# Tuning a minibinder against an Actinomycetes antibiotic biosynthesis monooxygenase

How does a small protein grip a surface where acidic and basic side chains sit side by side? This site on an antibiotic biosynthesis monooxygenase from Actinomycetes combines helices of mixed charge with strands bearing small polar and nonpolar residues. A binder must displace water from both and compensate for the hydrogen bonds that the water supplied.

The target sequence is: MGHPQPFRIMLTMHIHPGREQEFEQTWLRIGDGVTSHPANLGQWLIRSEDEASTYFIISDWVDEAQFRAFEQSPGHLEHRKILHPLRASGSMVTGTVLTHLVGAASA

The starting binder, 66 residues long, is: MITVKDVEREVRNASYASYTLEEFKQFGKELKEKYKGTPELFEAAMKTWREYYEQAKEFYKEGKEQ

Modelled complex:
């Protein structure tokens, strides 16, 4: 089977206390610029239920090369500038999605 | 075994972890020391670091002083 397995970005973002709602609204507003990219497969913003002011972002791409090209683009730089004042710290890890088993609730 | 791709990812992850330009500069100094004995990895580390550093410089210029 020649279908690509998605390249997944997993970000943790620690937001300055008191700026959480602003961050959520800002992320949603700029997200159209990411999901409109022909290689982007979608993304999620996840609020941590275990750690205050903390979010996880999942962003899926058709392959690493196209994500890395987007990462270096003027559009992505603009997104980083917009979010920079809200973010206290963060981290990024990456992986390949090997398998997705569809749950009964989605069928 | 650590690869060029591993080093490139390490530097990219640090750019998301580093909050200030000074923190990323310090990371660059640590990279030089870490990879000084392995020419191919050193080259990949410093090339990748410079790319993100140049992006970060533009980022701070356009954001005005914080």
């Amino acid at each position: 089977m020649g279908h690509p397995q998605p390249f997944r970005i997993m970000l943790t973002m620690h937001i300055h206390p008191g700026r959480e709602q602003e961050f959520e609204q800002t992320w949603l507003r700029i997200g159209d610029g990411v999901t409109s990219h022909p290689a982007n497969l979608g993304q999620w913003l996840i609020r941590s239920e275990d750690e205050a002011s903390t979010y996880f972002i999942i962003s899926d791409w058709v392959d690493e090369a196209q994500f890395r090209a987007f990462e270096q683009s003027p559009g992505h730089l603009e997104h980083r500038k917009i979010l920079h004042p809200l973010r206290a710290s963060g981290s990024m890890v990456t992986g390949t999605v090997l398998t997705h088993l569809v749950g009964a609730a989605s069928a | 075994m650590i690869t060029v791709k591993d080093v490139e990812r390490e530097v990219r992850n640090a750019s998301y972890a580093s909050y200030t330009l000074e923190e990323f500069k310090q990371f660059g100094k640590e990279l030089k020391e870490k990879y000084k004995g392995t020419p191919e990895l050193f080259e990949a580390a410093m090339k990748t670091w410079r790319e993100y550093y140049e992006q970060a410089k533009e980022f701070y210029k356009e954001g005005k002083e914080q």

Nothing here has been tested at the bench: all structures and effects on binding are a model's predictions. Each round mutates the current lead, meaning the best design so far, and compares the variant with it.

## Round 1: Y16R

Y16, in the binder's first helix, lies against target L11, E71, H76, R80 and M92, and hydrogen-bonds to E71 and, through its backbone, R87. Would switching to Y16R improve binding?

No, the prediction is a lateral change, and Y16 stays. Arginine forms a salt bridge with target E71 and a hydrogen bond with H76, but leaves L11 and sits near the positive R80. These gains and costs may cancel.

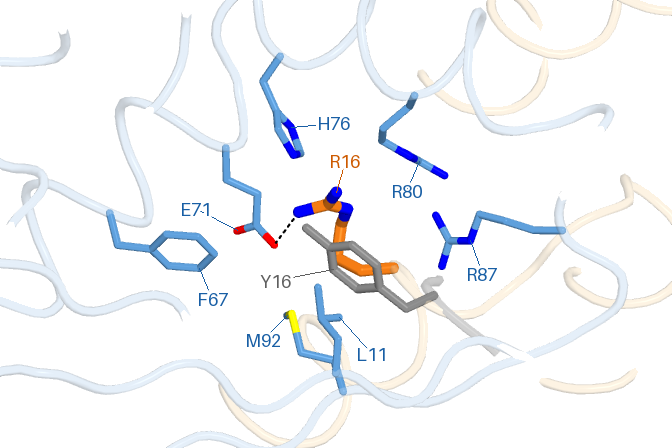
Y16R beside target L11, E71, H76, R80 and M92, with the old side chain gray, the new one orange and target residues blue. Here and below, any dashes link polar atoms that lie close in one sampled model; the text goes by what most predictions agree on, which may be fewer bonds.

## Round 2: Q66S

Q66 ends the binder chain and has no lasting contact with the target. If Q66S were made, would binding suffer?

No, it is predicted to hold steady. Serine also finds no partner, which probably explains the indifference. The current lead keeps Q66.

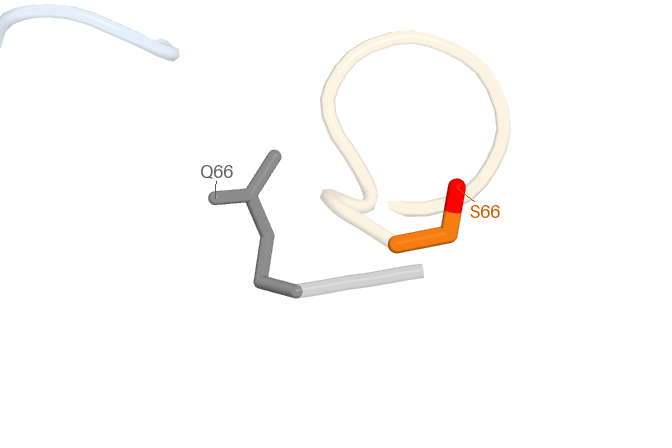
Q66S, with the old binder overlaid on the new pose and no target residue near enough to draw.

## Round 3: Y52Q and Y60L

Y52, in the binder's third helix, rests on target E71 and hydrogen-bonds to E71 and Q72. Binder Y60, in the following loop, touches target H84. Which binds more strongly, the Y52Q and Y60L variant or the current lead?

The variant is predicted to be far stronger, and both mutations carry forward. Q52 makes no stable contact, while L60 still touches target H84. Elsewhere, binder N13 gains hydrogen bonds to target R68 and T94, and binder Y16 reaches target S91. Smaller side chains may let the first helix settle better, but neither mutation can be credited alone.

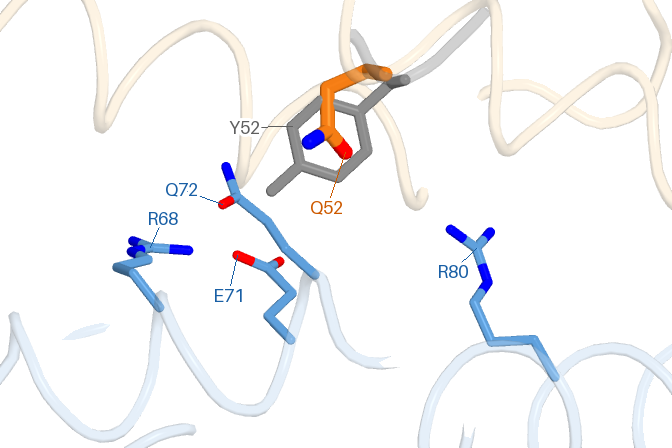
Y52Q with target R68, E71, Q72 and R80.

## Round 4: R9M

R9, in the binder's first helix, forms a salt bridge with target E64 while lying near the like-charged R68. Would trading the current lead for R9M help?

No, it is a large predicted setback, and R9 stays. The model cannot place this variant reliably. Methionine removes any repulsion from target R68, but it cannot pair with E64, and that pairing seems to matter much more.

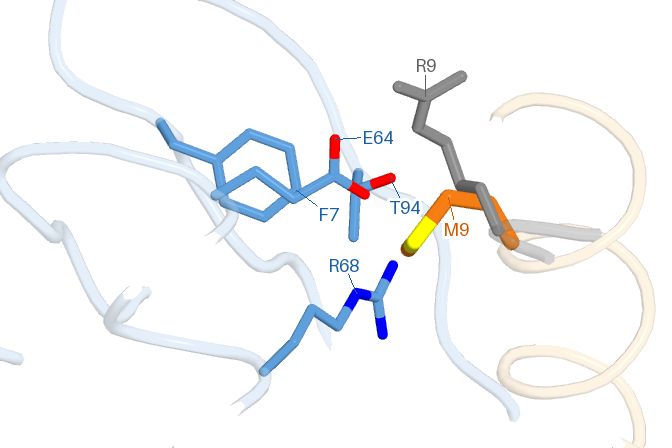
R9M overlaid on the earlier pose, with target F7, E64, R68 and T94.

## Round 5: Y19S

Y19, in the loop after the binder's first helix, leans on target R87 and A88. Would binding suffer with Y19S?

No, computed binding is about the same, so the current lead stands. Serine hydrogen-bonds to the backbone of target A88, while binder Y16 loses touch with target S91. The ring appears dispensable, perhaps because a small polar contact can replace its packing.

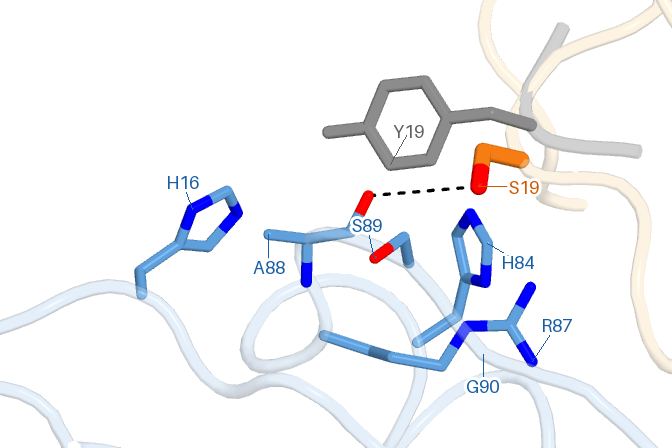
Y19S with target H84, R87, A88, S89 and G90.

## Round 6: Y16M and Q55F

Binder Y16 now sits against target L11, S91 and M92, with hydrogen bonds to E71, H76 and R87. Q55, in the binder's third helix, only grazes target E71, Q72 and L77. How does Y16M with Q55F rank against the current lead?

The current lead is predicted to bind more strongly, and neither mutation is kept. M16 contacts target E71, H76, R80 and M92, and F55 rests on target L77. Losing tyrosine's side-chain hydrogen bonds and its reach to target L11 may be costly, though the phenylalanine could also be responsible.

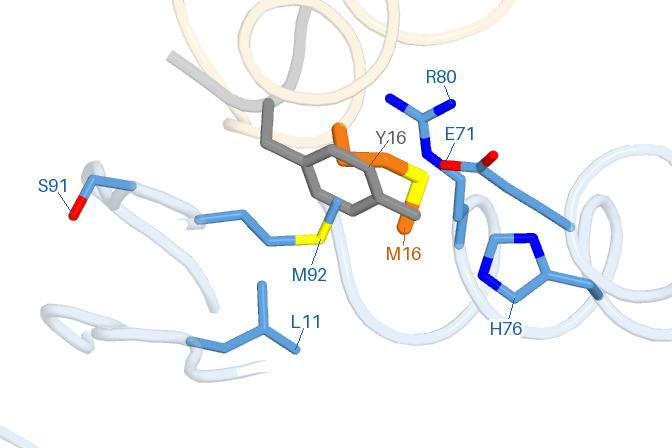
Y16M with target L11, E71, H76, R80, S91 and M92.

## Round 7: F59Y

F59, in the binder's third helix, lies across target L77, R80, K81 and H84, and its backbone hydrogen-bonds to H84. Would adopting F59Y improve binding?

Yes, the model predicts an improvement, and F59Y joins the current lead. Tyrosine covers the same residues and hydrogen-bonds to target R80, although the backbone bond to H84 goes. The likely benefit is a hydroxyl added to a ring that already fits.

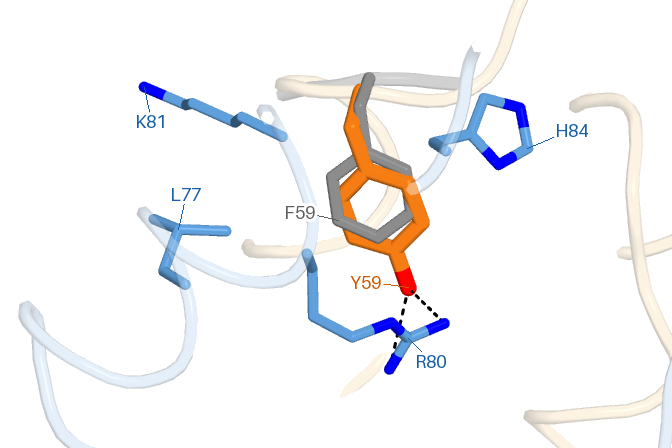
F59Y with target L77, R80, K81 and H84.

## Round 8: N13D

N13, in the binder's first helix, hydrogen-bonds to target R68 and T94 and touches M92. If N13D were made, would binding suffer?

Yes, predicted binding suffers badly, with no dependable placement of the binder, so N13 stays. Aspartate might look like a good partner for target R68. Unlike asparagine, however, its charged side chain cannot donate a hydrogen bond and is expensive to remove from water, and either could explain the loss.

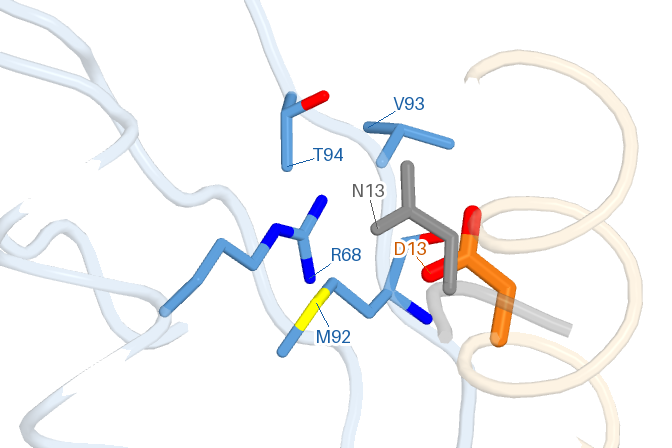
N13D with target R68, M92, V93 and T94.

## Round 9: R9E and Q55R

Binder R9 pairs with target E64, and binder Q55 now hydrogen-bonds to the backbone of target Q72. Which is stronger, R9E with Q55R or the current lead?

The current lead wins by a wide predicted margin and is retained. The variant has no trustworthy bound structure. Reversing the charge that faces target E64 plausibly turns attraction into repulsion, but the effect of Q55R cannot be separated out.

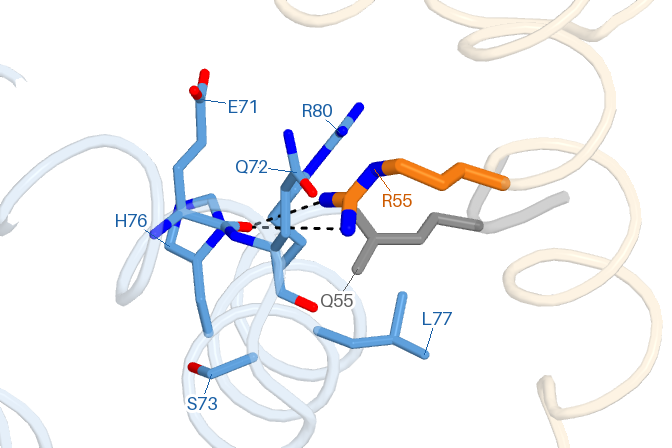
Q55R with target E71, Q72, S73, H76, L77 and R80.

## Round 10: S18I

S18, in the loop after the binder's first helix, has no persistent target contact in the current lead. Would swapping in S18I improve binding?

Yes, computed binding improves, and I18 carries forward. Isoleucine has no persistent contact either. Nearby, binder Y16 gains packing against target E71 and loses its contacts with H76 and S91. An effect on the loop's shape is possible, but the contacts do not explain the gain.

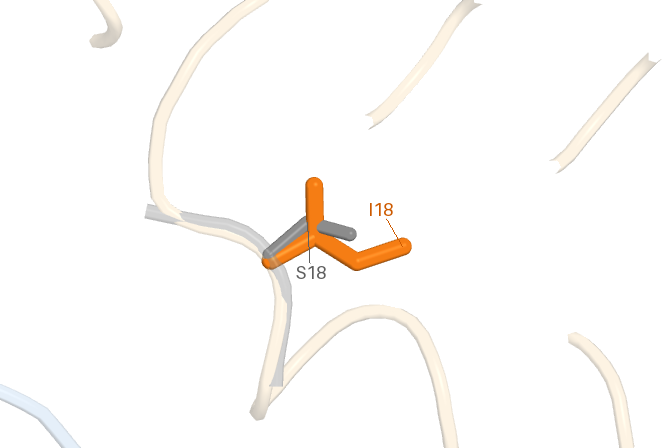
S18I, with no target residue close enough to be shown.

## Round 11: R9W and N13L

One helical turn apart, binder R9 pairs with target E64 and binder N13 bonds to target R68 and T94. Would binding suffer with R9W and N13L together?

Yes, the predicted loss is large, and both are dropped. The model finds no convincing way to seat the variant. Nonpolar bulk probably cannot replace these polar links, although each mutation's share is unknown.

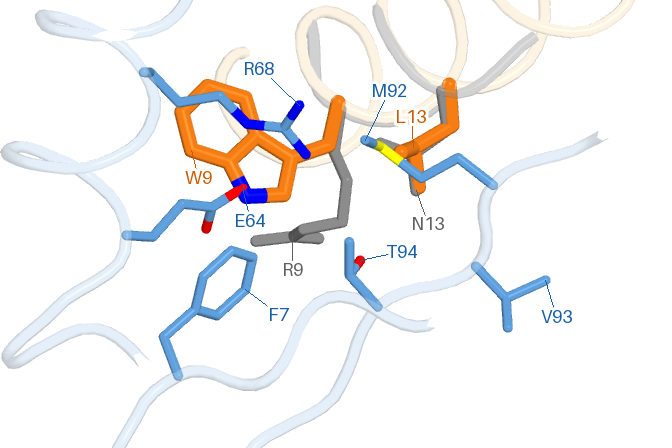
R9W and N13L overlaid on the earlier pose, with target E64, R68, M92 and T94.

## Round 12: R12E

R12, in the binder's first helix, lies along target R68 and Q72. Rank R12E against the current lead: which binds more strongly?

The current lead does, by prediction, and R12 stays. Glutamate gains a salt bridge with target R68 but also comes close to E64 and E71. Repulsion from those acids may outweigh the new pair, a reason to check every charge around a position.

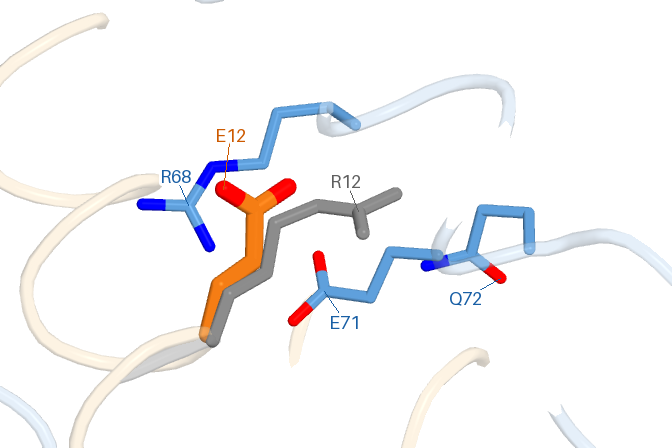
R12E with target R68, E71 and Q72.

## Round 13: Y59D

Binder Y59 covers target L77, R80, K81 and H84 and hydrogen-bonds to R80. Would moving to Y59D be an improvement?

No, the model predicts a major setback, so Y59 remains. Aspartate forms a salt bridge with target R80 but gives up the ring's packing, and binder Y16 loses its hydrogen bond to target E71 and its contact with R80. A charge pair seems a poor substitute for broad aromatic coverage here.

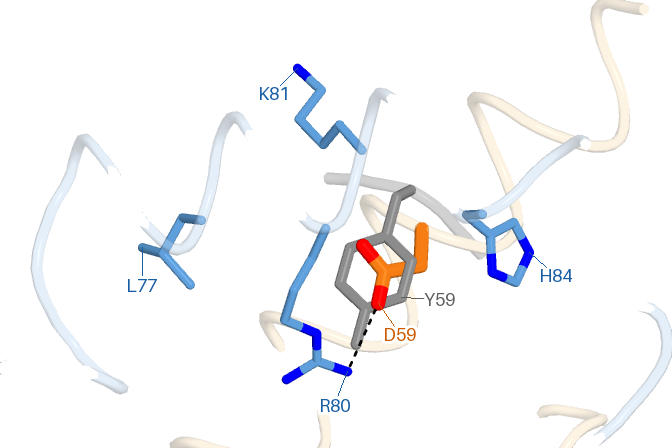
Y59D with target L77, R80, K81 and H84.

## Round 14: Y19E

Binder Y19 now touches target H84, R87, A88 and S89, and hydrogen-bonds to R87 and the backbone of G90. If Y19E were made, would binding suffer?

No, it is actually predicted to improve, and E19 enters the current lead. Glutamate touches only target S89. Binder Y16 meanwhile leaves target E71, gaining a hydrogen bond to R87 and packing against G90. That rearrangement may be the benefit, since E19's own contacts do not account for it.

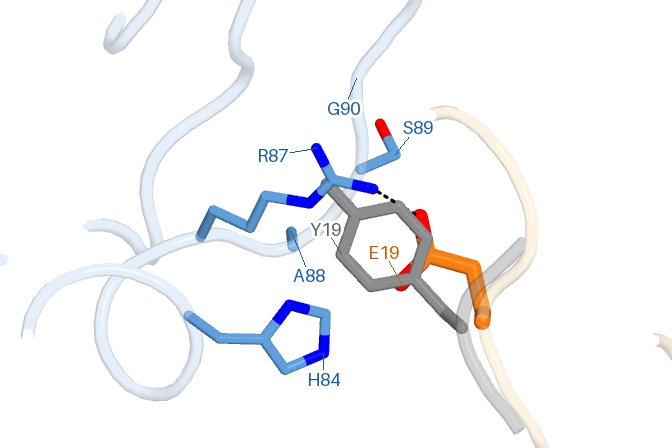
Y19E with target H84, R87, A88, S89 and G90.

## Round 15: Q52N

Binder Q52 now hydrogen-bonds from the third helix to target Q72. Which binds more strongly, Q52N or the current lead?

Neither, as they look equivalent in the model, and Q52 stays. The shorter asparagine makes no lasting contact, which suggests that this hydrogen bond adds little.

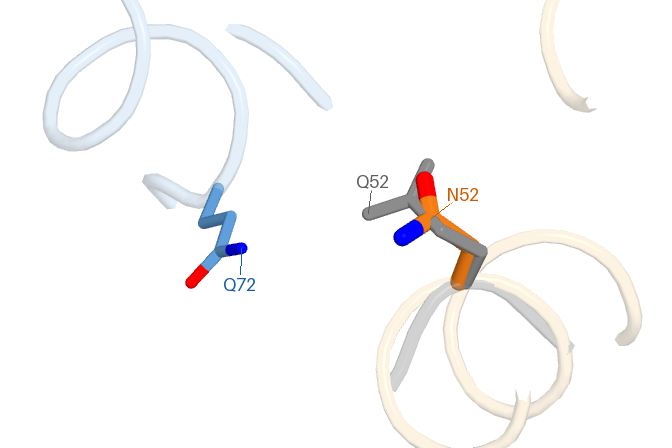
Q52N with target Q72.

## Round 16: N13W and E58Y

Binder N13 links target R68, M92 and T94. E58, in the binder's third helix, rests on target L77 and K81 and forms a salt bridge with K81. Would N13W with E58Y improve on the current lead?

No, predicted binding falls steeply, and neither is kept. The variant's position on the target is too uncertain to read contacts from. Tryptophan may crowd the space that asparagine fits, and tyrosine cannot keep the salt bridge, so either could contribute.

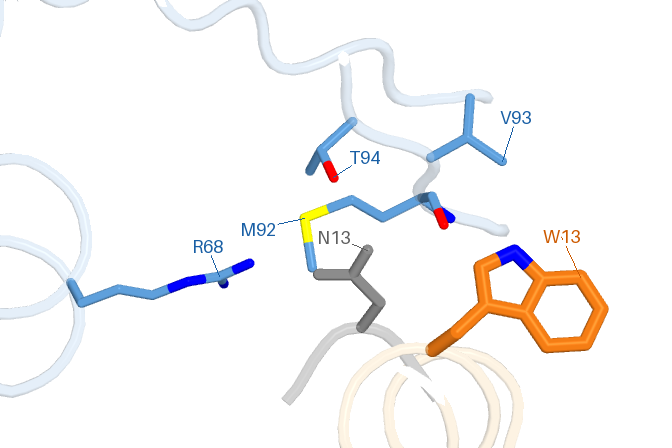
N13W with target R68, M92, V93 and T94.

## Round 17: N13Y

Binder N13 sits against target M92, bridging R68 on a helix and T94 on a strand with hydrogen bonds. Would binding suffer with N13Y?

Yes, it is predicted to suffer greatly, and N13 remains. Tyrosine lies along target M92, V93 and T94 and hydrogen-bonds to the side chain and backbone of T94, but the link to R68 is gone. A compact, neutral bridge between helix and strand appears more valuable than extra strand contact.

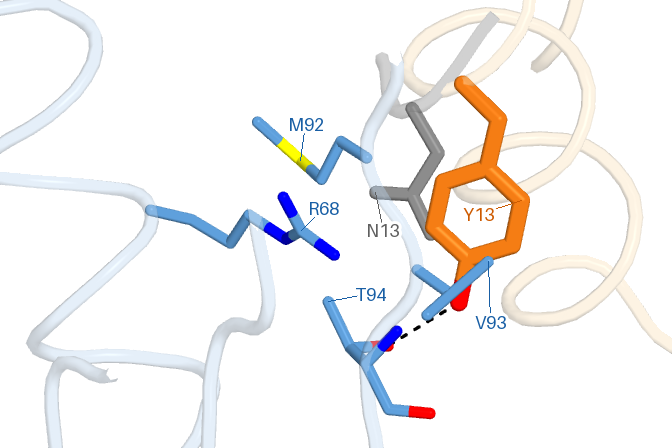
N13Y with target R68, M92, V93 and T94.

## Round 18: R9K

Binder R9 still forms its salt bridge with target E64, close to R68. How does R9K rank against the current lead?

The current lead has the stronger predicted binding and keeps R9. Lysine preserves the salt bridge, while binder Q55 loses contact with target L77. The loss is smaller than with methionine, suggesting that positive charge does part of the work and that arginine's broader hydrogen-bonding group adds more.

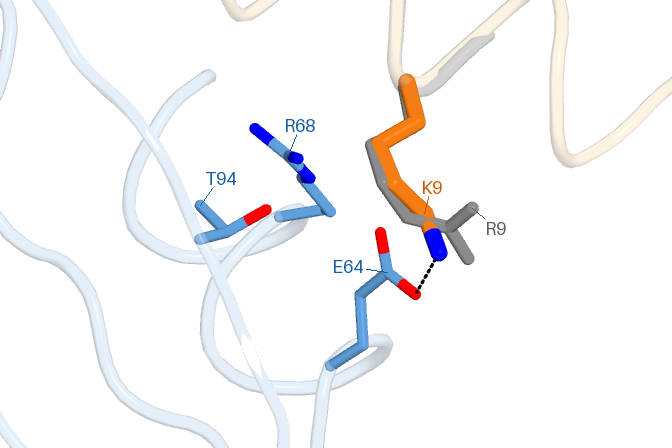
R9K with target E64, R68 and T94.

## Round 19: Y16Q and A17T

Binder Y16 nestles among target L11, R80, R87, G90, S91 and M92 and hydrogen-bonds to R87. Its helix neighbor A17 just brushes target R87, G90 and S91. Would switching to Y16Q with A17T improve binding?

No, it is a large computed setback, and both are discarded. Q16 hydrogen-bonds to target R80 and keeps its backbone bond to R87, but packs only against M92. T17 touches target S91. Lost packing at binder position 16 is a likely cause, though threonine, which fits helices less well than alanine, may contribute.

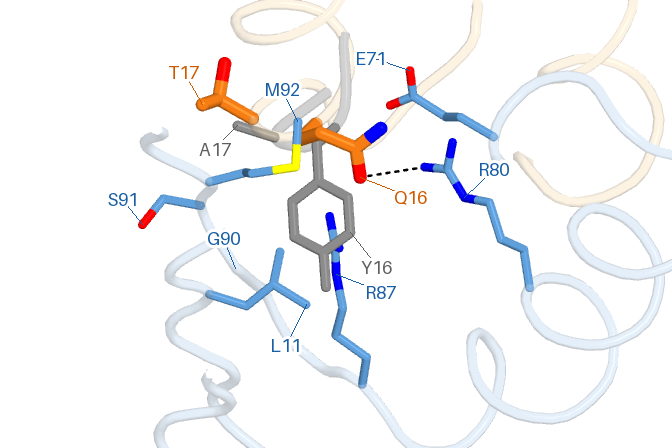
Y16Q and A17T with target L11, R80, R87, G90, S91 and M92.

## What the target wants from a binder

The best design is the round 14 variant, carrying S18I, Y19E, Y52Q, F59Y and Y60L. It has a confidently modelled interface and is predicted to bind far better than the start.

Its sequence is: MITVKDVEREVRNASYAIETLEEFKQFGKELKEKYKGTPELFEAAMKTWREQYEQAKEYLKEGKEQ

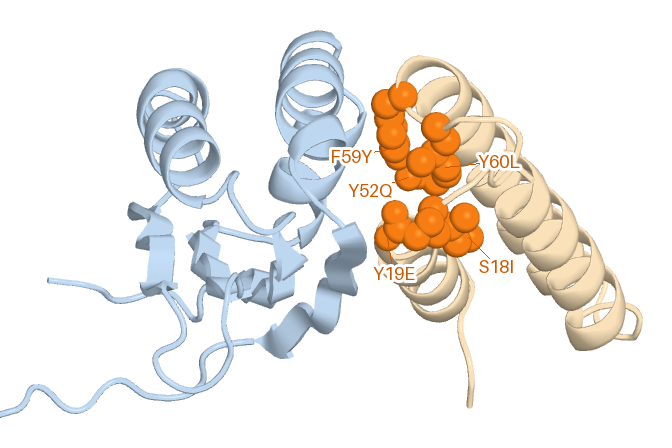
The whole final complex, with the target pale blue, the binder pale orange and side chains that differ from the start as orange spheres.

The predictions favor an interface carried by binder positions 9, 13, 16 and 59. Position 9 prefers arginine facing target E64, and position 13 a small neutral amide joining target R68 and T94. Position 16 suits a large side chain that both packs and hydrogen-bonds near target R80 and M92: tyrosine serves, and arginine matches it in the starting design. Position 59 prefers an aromatic ring, tyrosine over phenylalanine, across target L77, R80, K81 and H84.

Around these anchors, the model favors binder Q52 and L60 as a pair over the original tyrosines, with I18 and E19 in the loop after the first helix. It disfavors removing the positive charge at binder position 9, adding bulk or an acid at 13, and placing an acid at 12 or 59, even where that acid gains a salt bridge.